# Mutating an antibody Fv against O04291

The target is the protein with UniProt accession O04291: DANNPAGLLSIAEEALAEFLSKATGTAVDWVQMIGMKPGPDSIGIVAISRNCSGIAARACGLVSLEPMKVAEILKDRPSWLRDCRSVDTLSVIPAGNGGTIELIYTQMYAPTTLAAARDFWTLRYSTCLEDGSYVVCERSLTSATGGPTGPPSSNFVRAEMKPSGFLIRPCDGGGSILHIVDHVDLDAWSVPEVMRPLYESSKILAQKMTVAALRHVRQIAQETSGEVQ

The starting Fv, numbered sequentially along each chain, is: VH: QITLKESGPTLVKPTQTLTLTCSFSGFSLSYPGMAVGWIRQPPGKALEWLALIDWDDDKYYSTSLKTRLTISKDTSKNQVVLTMTNMDPVDTATYYCARIYSDYFDWFDPWGQGTTVTVSS VL: ELVLTQPPSVSAAPGQKVTISCSGSSSNIGKNYVSWYQQLPGTAPKLLIYDNNKRPSGIPDRFSGSKSGTSATLGITGLQTGDEADYYCGTWDYYLDAVVFGGGTELTVL

Folding the sequences together gives this model.
């Protein structure tokens, strides 16, 4: 039964595996983003893709905070995602391995009054790997995945988050290497043709979510350490 | 449905400045992922990319010609303007503008019909 | 000289298949998507292939594209006399920060 803890853990572990293959592998045909680079950090790489289902972006960069702190900051989605209208955690389930499964309903502001805002019904899985890395991965729950039915989407268009999230690896000497993957299907065909580029641009996704998250963590790290950049 | 048309002088004297306008319809540079580029083709020769400007007002120029080129846009008029200084007879070519519908700047569709510019005294 | 290298010409009989190569480097084809354009005599170029292997609406499936390493290939099957044209590959070069086109390939259908 996908609704019991074992079924939810199965969904979570499949999402984790797919997320990791995107974050550090070639499961998505990534192309370096033209015209945008992360700050002066030598390993701040941003890539995008449209040669996949939906749109995707990833980033990788160094941050001067330990993995657990980075994970806690990024789990607070409203603090860094400007278009996030609300986040409602409807269920929190221990995974039995020290990890946590959350069932989350998220509403977004629309970029225009000409199309309905999107919402998301997701499973978020947080765990610590054997090497000290923290992972926070997330994916939509749909009829295809199984799991509980989410809140009704009366004034929103239900969008799909494909396995996405954060891989936060400890560095020798402190700090972390942060890998971010955002992979979504915003149902661009439900909007007028003139507005579809706003819902199909991987560059917009990277600017608004992926890069924004990395910048937010780096800003907090600088404020916490007293460093000036 | 989507069209672009190049306009400007067809004859220019050496050392003069060429100004070409691309007027387009069916899309707008106010939308993400859109850009307009300029490409030229000397008679009987290959395509040579000159410049592009995107919706976010980023501008890119051919490495060999960038000191002679300026590109700008007027989004409200659906126009893109290319200026090329110090014209020379070797710059005689058909000049095209084209829409770029890609964040990867590799997808030129559609193209204008082109305008032929002759540089001669 | 040319960043992307194409054969200057190819030919084949009606109904047959031809391929056109486009050789580049790790700063262009090796990192980015490749597009292909057809230029019929006296006309502006027309997009045939984008994102390495995808066709825009209206392009028949006898046109195909592929990419391997730093090289790309345009395939045309069921050749027709109307396919006589110049064919160009194009992509972005990350070192030059520029769009680069191949030198073009003239297809003759005999």
């Amino acid at each position: 039964d996908a609704n019991n803890p074992a079924g939810l853990l199965s969904i979570a572990e499949e999402a984790l595996a797919e997320f990791l293959s995107k974050a550090t592998g070639t499961a998505v045909d990534w192309v370096q983003m033209i015209g945008m680079k992360p700050g002066p950090d030598s390993i701040g790489i941003v890539a995008i893709s449209r040669n996949c289902s939906g749109i995707a972006a990833r980033a990788c960069g160094l941050v001067s905070l330990e993995p657990m702190k980075v994970a806690e900051i990024l789990k607070d989605r409203p603090s860094w995602l400007r278009d996030c209208r609300s986040v409602d955690t409807l269920s929190v389930i221990p995974a039995g391995n020290g990890g946590t499964i959350e069932l989350i309903y998220t509403q977004m502001y629309a970029p225009t009054t000409l199309a309905a805002a999107r919402d998301f019904w997701t499973l978020r899985y947080s765990t610590c790997l054997e090497d000290g890395s923290y992972v926070v991965c997330e994916r939509s729950l749909t009829s295809a995945t199984g799991g509980p039915t989410g809140p009704p989407s009366s004034n929103f268009v239900r969008a799909e988050m494909k396995p996405s999230g954060f891989l936060i690896r400890p560095c020798d000497g402190g700090g972390s290497i942060l890998h971010i993957v955002d992979h979504v299907d915003l149902d661009a065909w439900s909007v007028p043709e003139v507005m579809r580029p706003l819902y199909e641009s991987s560059k917009i996704l990277a600017q608004k979510m992926t890069v924004a998250a990395l910048r937010h963590v780096r800003q907090i790290a600088q404020e916490t350490s007293g460093e000036v950049q | 449905q989507i069209t672009l048309k190049e306009s400007g002088p067809t004859l220019v004297k050496p050392t003069q400045t060429l100004t070409l306008t691309c007027s387009f319809s069916g899309f707008s540079l106010s939308y993400p992922g859109m850009a307009v580029g300029w490409i030229r083709q000397p008679p009987g020769k290959a395509l040579e990319w000159l410049a592009l400007i995107d919706w976010d007002d980023d501008k890119y120029y051919s490495t060999s010609l960038k000191t002679r080129l300026t590109i700008s846009k007027d989004t409200s008029k659906n126009q893109v303007v290319l200026t090329m200084t110090n014209m020379d007879p070797v710059d005689t070519a058909t000049y095209y503008c084209a829409r770029i519908y890609s964040d990867y700047f590799d997808w030129f569709d559609p193209w204008g019909q082109g305008t032929t510019v002759t540089v001669s005294s | 000289e040319l960043v992307l290298t194409q054969p200057p010409s190819v030919s084949a009989a009606p109904g047959q298949k031809v391929t056109i190569s486009c050789s580049g480097s790790s700063s262009n084809i090796g990192k980015n998507y490749v597009s292909w354009y057809q230029q019929l005599p006296g006309t502006a170029p027309k997009l045939l292939i984008y994102d390495n292997n995808k066709r825009p609406s209206g392009i028949p499936d006898r046109f195909s594209g592929s990419k391997s390493g730093t090289s790309a290939t345009l395939g045309i099957t069921g050749l027709q006399t109307g396919d006589e044209a110049d064919y160009y590959c194009g992509t972005w070069d990350y070192y030059l920060d520029a769009v680069v086109f191949g030198g073009g390939t003239e297809l003759t259908v005999l």

All structures and binding changes described here are computational predictions rather than experimental observations.

Mutant 1 combines VH p.Asp54Gln, VH p.Trp55Val and VL p.Tyr94His, and is expected to be a weaker binder than its parent, the starting Fv. In the parent, VH Asp54 forms a salt bridge with target Lys203, and VH Trp55 rests against target Ile204. VL Tyr94 covers target Gln32 and Ile34 and hydrogen-bonds to the backbone of the former. Removing a charge and shrinking two aromatic side chains plausibly undermines these contacts, but the mutant cannot be placed reliably on the target, and no single mutation can be blamed. The parent stays.

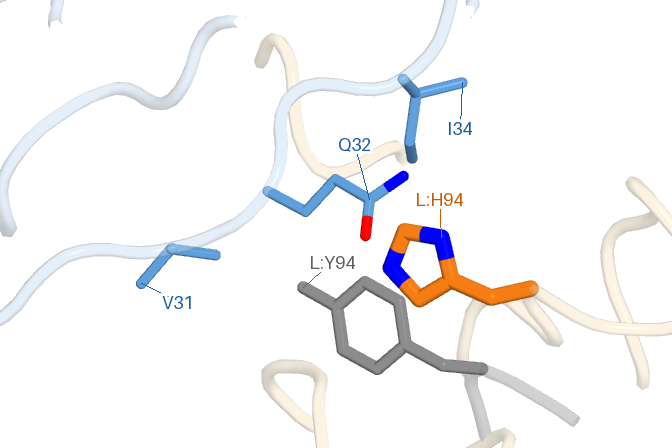
VL p.Tyr94His beside target Val31, Gln32 and Ile34, with the old side chain in gray, the new one in orange and target residues in blue. These views use one predicted model apiece and draw its polar contacts as dashes; the description keeps to bonds found in a majority of the models.

Mutant 2 carries VH p.Ala35Ser, VH p.Phe105Tyr and VH p.Pro110Tyr, and is expected to bind about as well as the parent. VH Tyr105 lies against target Ile34 as the phenylalanine does, while VH positions 35 and 110 make no lasting target contact before or after. Elsewhere, gains and losses may cancel: VH Asp103, for example, gains a hydrogen bond to target Ser202, while VH Tyr104 trades packing against target Ile48 for target Ile34. The parent is retained.

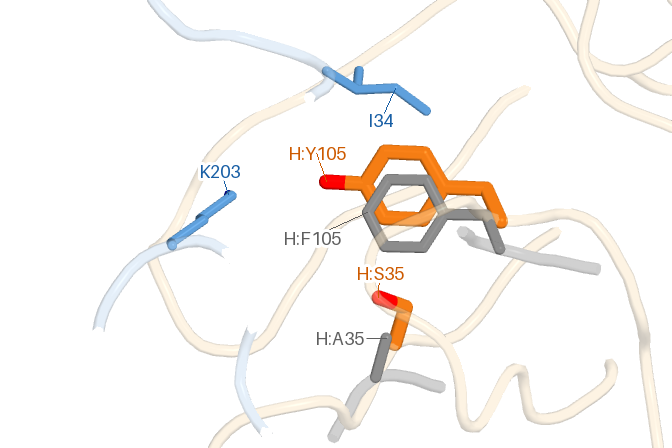
VH p.Phe105Tyr and VH p.Ala35Ser, shown with target Ile34 and Lys203.

Mutant 3 has the single mutation VH p.Ser30Thr, and predicted binding is essentially unchanged. Neither serine nor threonine at this CDR-H1 position engages the target consistently, so the added methyl group appears to have little to act on. A hydrogen bond forms elsewhere, from VL Lys54 to the backbone of target Arg50, without evident benefit. The mutation is not kept.

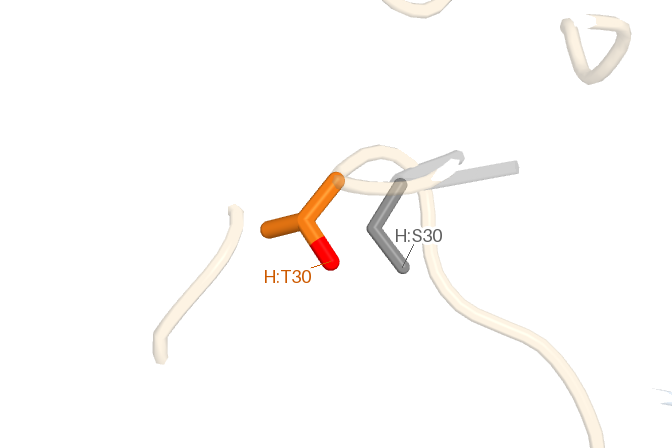
VH p.Ser30Thr, with no target residue near enough to draw.

Mutant 4 pairs VH p.Ala35Ser with VH p.Phe105Tyr and is expected to be a much stronger binder. In CDR-H3, VH Tyr105 preserves the ring's contact with target Ile34 and adds a hydrogen bond to target Lys203. Tyrosine suits a site where a hydrophobic side chain lies near a polar partner, although VH Ser35 may contribute indirectly despite lacking a steady contact. Mutant 2 differs only by VH p.Pro110Tyr, which therefore seems to cancel the benefit, perhaps by altering the base of the loop. Mutant 4 becomes the parent.

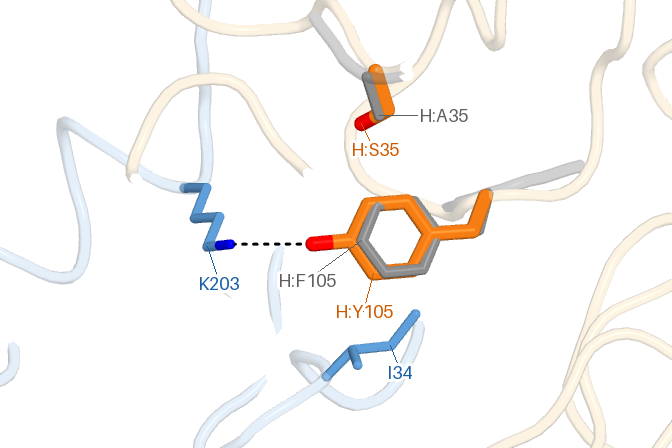
VH p.Phe105Tyr and VH p.Ala35Ser, with target Ile34 and Lys203 in view.

Mutant 5, with VL p.Asn53Lys and VL p.Tyr95Ser, is expected to be a weaker binder, though with some doubt. Neither position, in CDR-L2 and CDR-L3 respectively, holds a target contact in either form. Farther away, VH Arg99 gains a salt bridge with target Glu193, and VH Tyr101 engages target Glu200. However, the salt bridge from VH Asp106 to target Arg50 disappears, as does the hydrogen bond from VL Lys54 to target Asn51. The exchange may be unfavorable overall, and the parent stays.

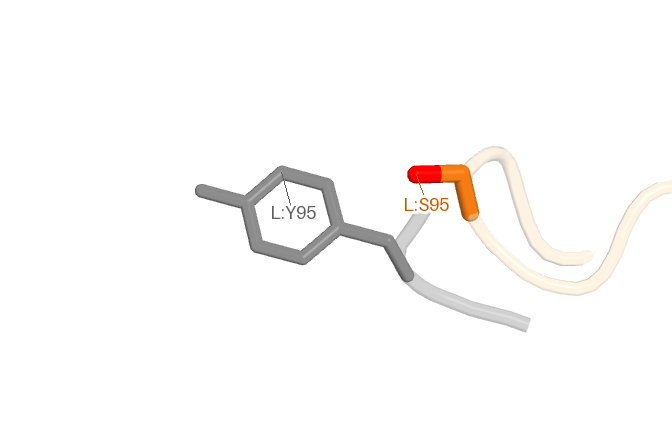
VL p.Tyr95Ser, with no target residue within drawing range.

Mutant 6 brings together VH p.Met34Tyr, VH p.Ser35Ile and VL p.Tyr95Ser, and the prediction leans toward a weaker binder. Unlike the methionine, VH Tyr34 reaches target Val194 and Pro197 and hydrogen-bonds to the valine's backbone. The other two positions remain without stable contacts. Meanwhile, VH Tyr104 loses its hydrogen bond to the target Ser49 backbone and its packing against target Arg50, and VH Tyr105 loses its bond to target Lys203. Added bulk in CDR-H1 may be disturbing CDR-H3. This combination is set aside.

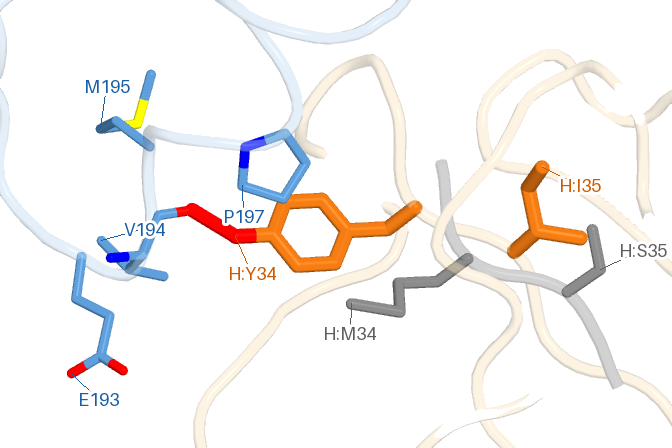
VH p.Met34Tyr and VH p.Ser35Ile, shown with target Glu193, Val194, Met195 and Pro197.

Mutant 7 introduces VL p.Asn52Lys, and a stronger binder is expected. The asparagine in CDR-L2 has no regular partner, whereas the longer lysine just grazes target Asn51. VH Tyr101 also gains packing against target Pro197 and a hydrogen bond to target Glu200, while VL Tyr33 loses contact with target Val31 and VL Lys54 loses its bond to target Asn51. With so faint a direct contact, the benefit may come from this wider adjustment. The mutation is carried forward.

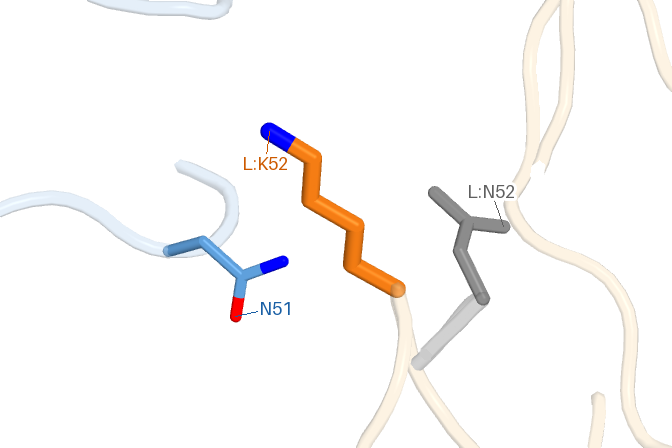
VL p.Asn52Lys near target Asn51, with the old binder superimposed on the new pose.

Mutant 8 makes the CDR-H2 mutation VH p.Lys59Thr and is expected to be a stronger binder than the parent. A long, positively charged side chain gives way to a short, neutral one, but neither has a persistent target contact. The other changes are losses: VH Pro32 leaves target Ile204, and VH Tyr101 no longer hydrogen-bonds to target Glu200. The contacts do not explain the improvement. This mutant is the new parent.

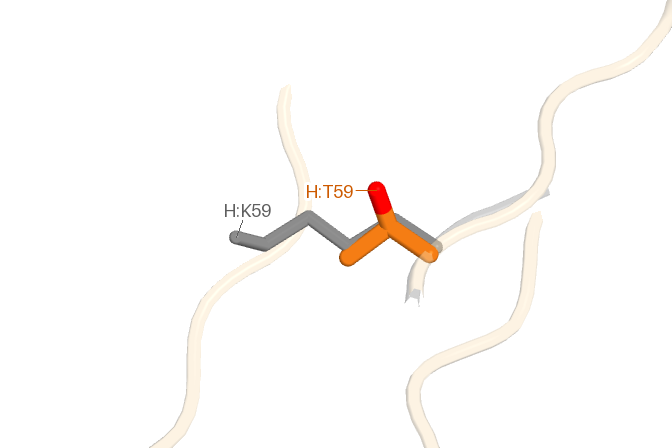
VH p.Lys59Thr, with no target residue close enough to show.

Mutant 9 carries VH p.Asp103Thr and is expected to be a weaker binder. In the parent, this CDR-H3 aspartate hydrogen-bonds to target Ser201 and to the backbone of target Ser202 and Lys203. Threonine instead bonds with target Glu200 and Lys203, and the Fv shifts. VH Tyr31 moves from target Val194 and Met195 to target Leu114, while VH Pro32 exchanges target Leu198 for target Thr112 and Ile204. A carboxylate can accept hydrogen bonds from several neighboring donors, so the aspartate probably anchors the pose in a way threonine cannot. The parent is retained.

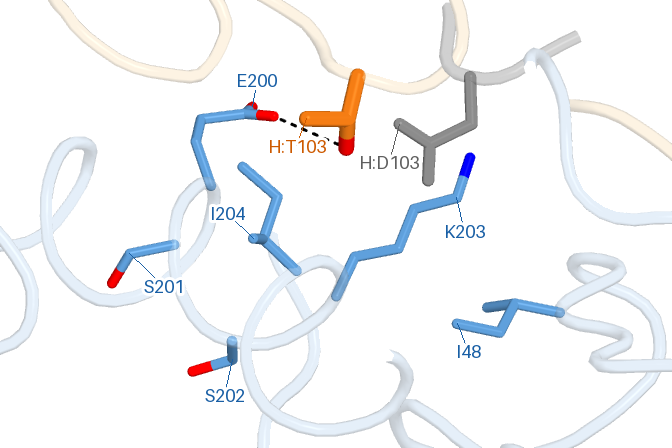
VH p.Asp103Thr among target Ile48, Glu200, Ser201, Ser202, Lys203 and Ile204.

Mutant 10 combines VH p.Met34Tyr and VL p.Tyr95Ser, giving what is expected to be a stronger binder. VH Tyr34 only brushes target Pro197, and VL position 95 still has no steady partner. The gain may be indirect: VH Pro32 returns to target Ile204, the backbone of VH Ser102 hydrogen-bonds to target Lys203, and VL Asp51 settles against target Arg50. The contrast with mutant 6 casts suspicion on VH Ile35, although the parents also differ. Both mutations go forward, with their separate contributions unknown.

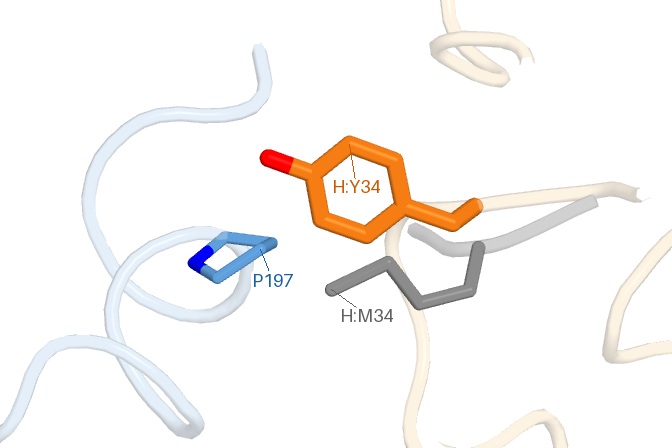
VH p.Met34Tyr next to target Pro197.

Mutant 11 contains VH p.Trp55Leu and VL p.Lys31Asn, and is expected to be a much weaker binder. In this parent, VH Trp55 has no sustained target contact, and VL Lys31 merely skims target Val31 and Gln32. No dependable pose emerges for the mutant, so contacts cannot account for the size of the loss. The tryptophan, also replaced in mutant 1, might support the neighboring loops, but neither mutant isolates it. The parent stays.

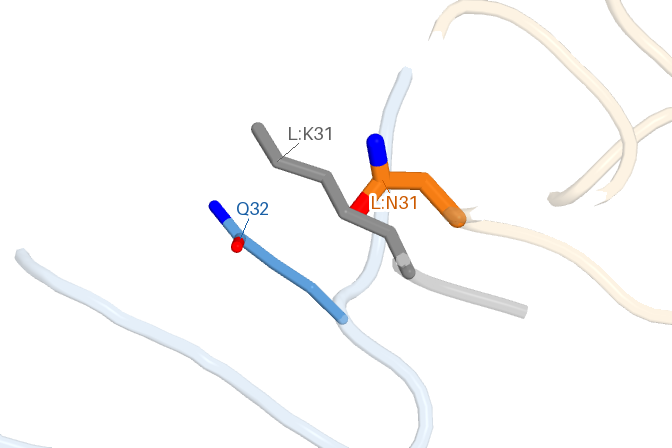
VL p.Lys31Asn beside target Gln32.

Mutant 12 joins two reversions, VH p.Thr59Lys and VL p.Lys52Asn, with VL p.Asn53Lys, and is expected to be a comparable binder to the parent. The light touch of VL Lys52 on target Asn51 is lost, and the other two positions remain unengaged. VL Asp51 stops packing against target Arg50, but new contacts include a salt bridge from VH Asp58 to target Lys37 and a hydrogen bond from VH Tyr60 to the target Gly35 backbone. These may offset the reversal of two previously helpful mutations. The parent is unchanged.

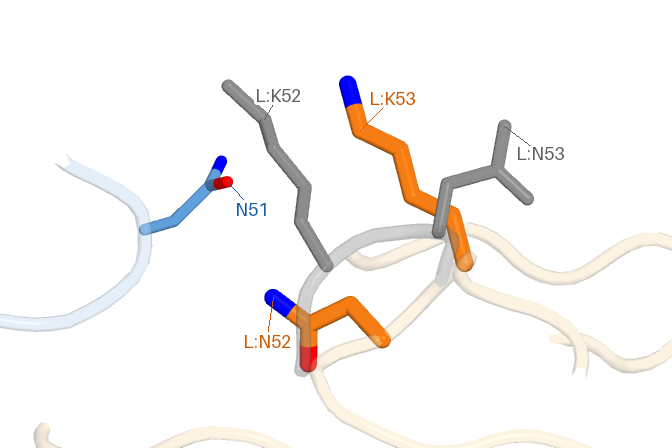
VL p.Lys52Asn and VL p.Asn53Lys, shown with target Asn51.

Mutant 13 pairs VH p.Ser102Trp with VL p.Tyr94Asn, and a far weaker binder is expected. The parent uses the VH Ser102 backbone to bond with target Lys203, and VL Tyr94 to cover target Gln32 and Ile34 and bond with the glutamine's backbone. Tryptophan could crowd CDR-H3, while asparagine lacks the tyrosine's broad packing surface. Either explanation is tentative, because the mutations come together and the mutant's pose is uncertain. Neither is adopted.

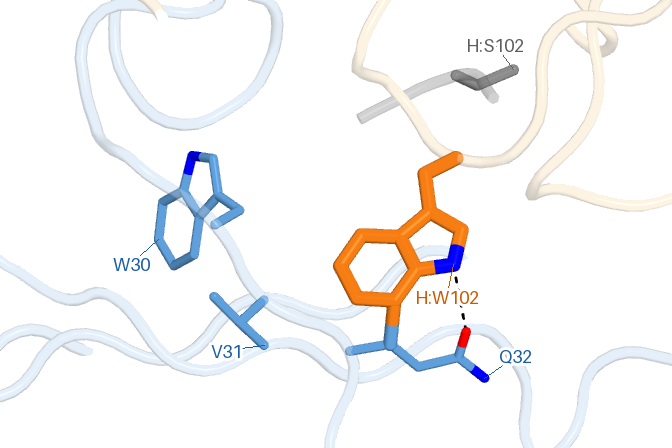
VH p.Ser102Trp with target Trp30, Val31 and Gln32, the old binder overlaid on the new pose.

Mutant 14 carries VH p.Asp56Glu and VH p.Thr59Lys, and is expected to be a weaker binder. The longer VH Glu56 makes a hydrogen bond to target Gln207 that the aspartate lacks, while VH position 59 remains without a stable contact. VH Tyr101 regains target Pro197, but VH Ser102 loses its backbone bond to target Lys203 and VL Asp51 its packing against target Arg50. These losses may outweigh the gains. The result also fits the preference for threonine in mutant 8, without isolating it. The parent stands.

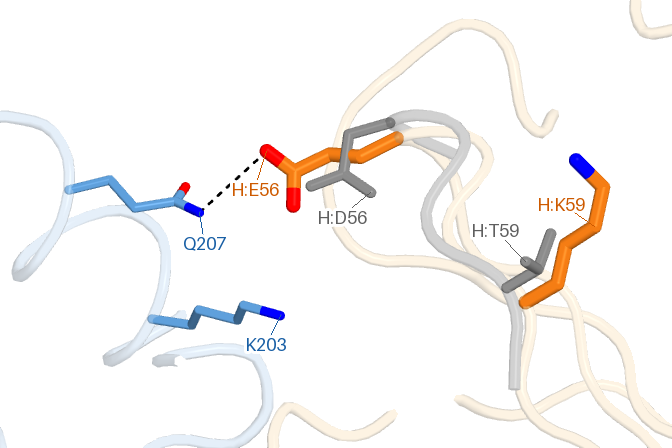
VH p.Asp56Glu and VH p.Thr59Lys, shown with target Lys203 and Gln207.

The best design overall is mutant 10, which is expected to be a much stronger binder than the starting Fv and has a confidently modelled interface. It carries VH p.Met34Tyr, p.Ala35Ser, p.Lys59Thr and p.Phe105Tyr, together with VL p.Asn52Lys and p.Tyr95Ser.

Its sequence is: VH: QITLKESGPTLVKPTQTLTLTCSFSGFSLSYPGYSVGWIRQPPGKALEWLALIDWDDDTYYSTSLKTRLTISKDTSKNQVVLTMTNMDPVDTATYYCARIYSDYYDWFDPWGQGTTVTVSS VL: ELVLTQPPSVSAAPGQKVTISCSGSSSNIGKNYVSWYQQLPGTAPKLLIYDKNKRPSGIPDRFSGSKSGTSATLGITGLQTGDEADYYCGTWDYSLDAVVFGGGTELTVL

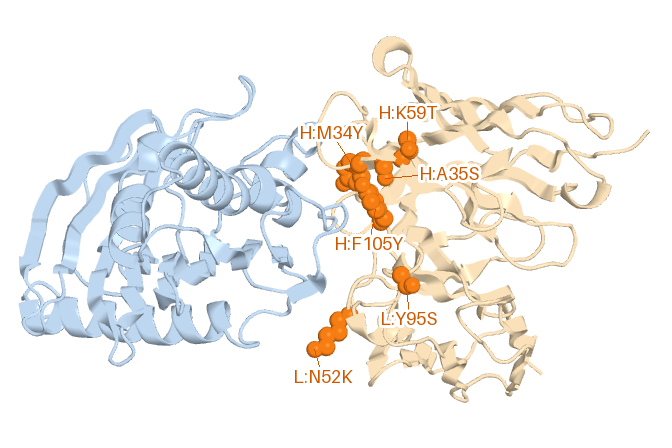
The whole final complex, with the target in pale blue, the binder in pale orange and side chains that differ from the start as orange spheres.

The predictions favor an interface centered on CDR-H3. VH Asp103 supplies a carboxylate for target Ser201 through Lys203. VH Tyr104 lays an aromatic ring against target Val31, Ile48 and Arg50, and VH Tyr105 offers a ring to target Ile34 and a hydroxyl to target Lys203. The aromatic VH Tyr60, VL Trp92 and VL Tyr94 also gather around target Ile34, while VH Tyr31 and Pro32 cover the hydrophobic target residues Val194, Met195, Leu198 and Ile204. Acidic side chains meet the target's positive charges: VH Asp106 and VL Asp51 pair with target Arg50, and VL Asp97 with target Lys37.

The predictions argue against threonine at VH 103 and, alongside VH Ser35 and Tyr105, tyrosine at VH 110. Less certainly, because the evidence comes from combined mutations, they favor keeping VH 35 and 102 small and avoiding smaller replacements for VH Trp55 and VL Tyr94.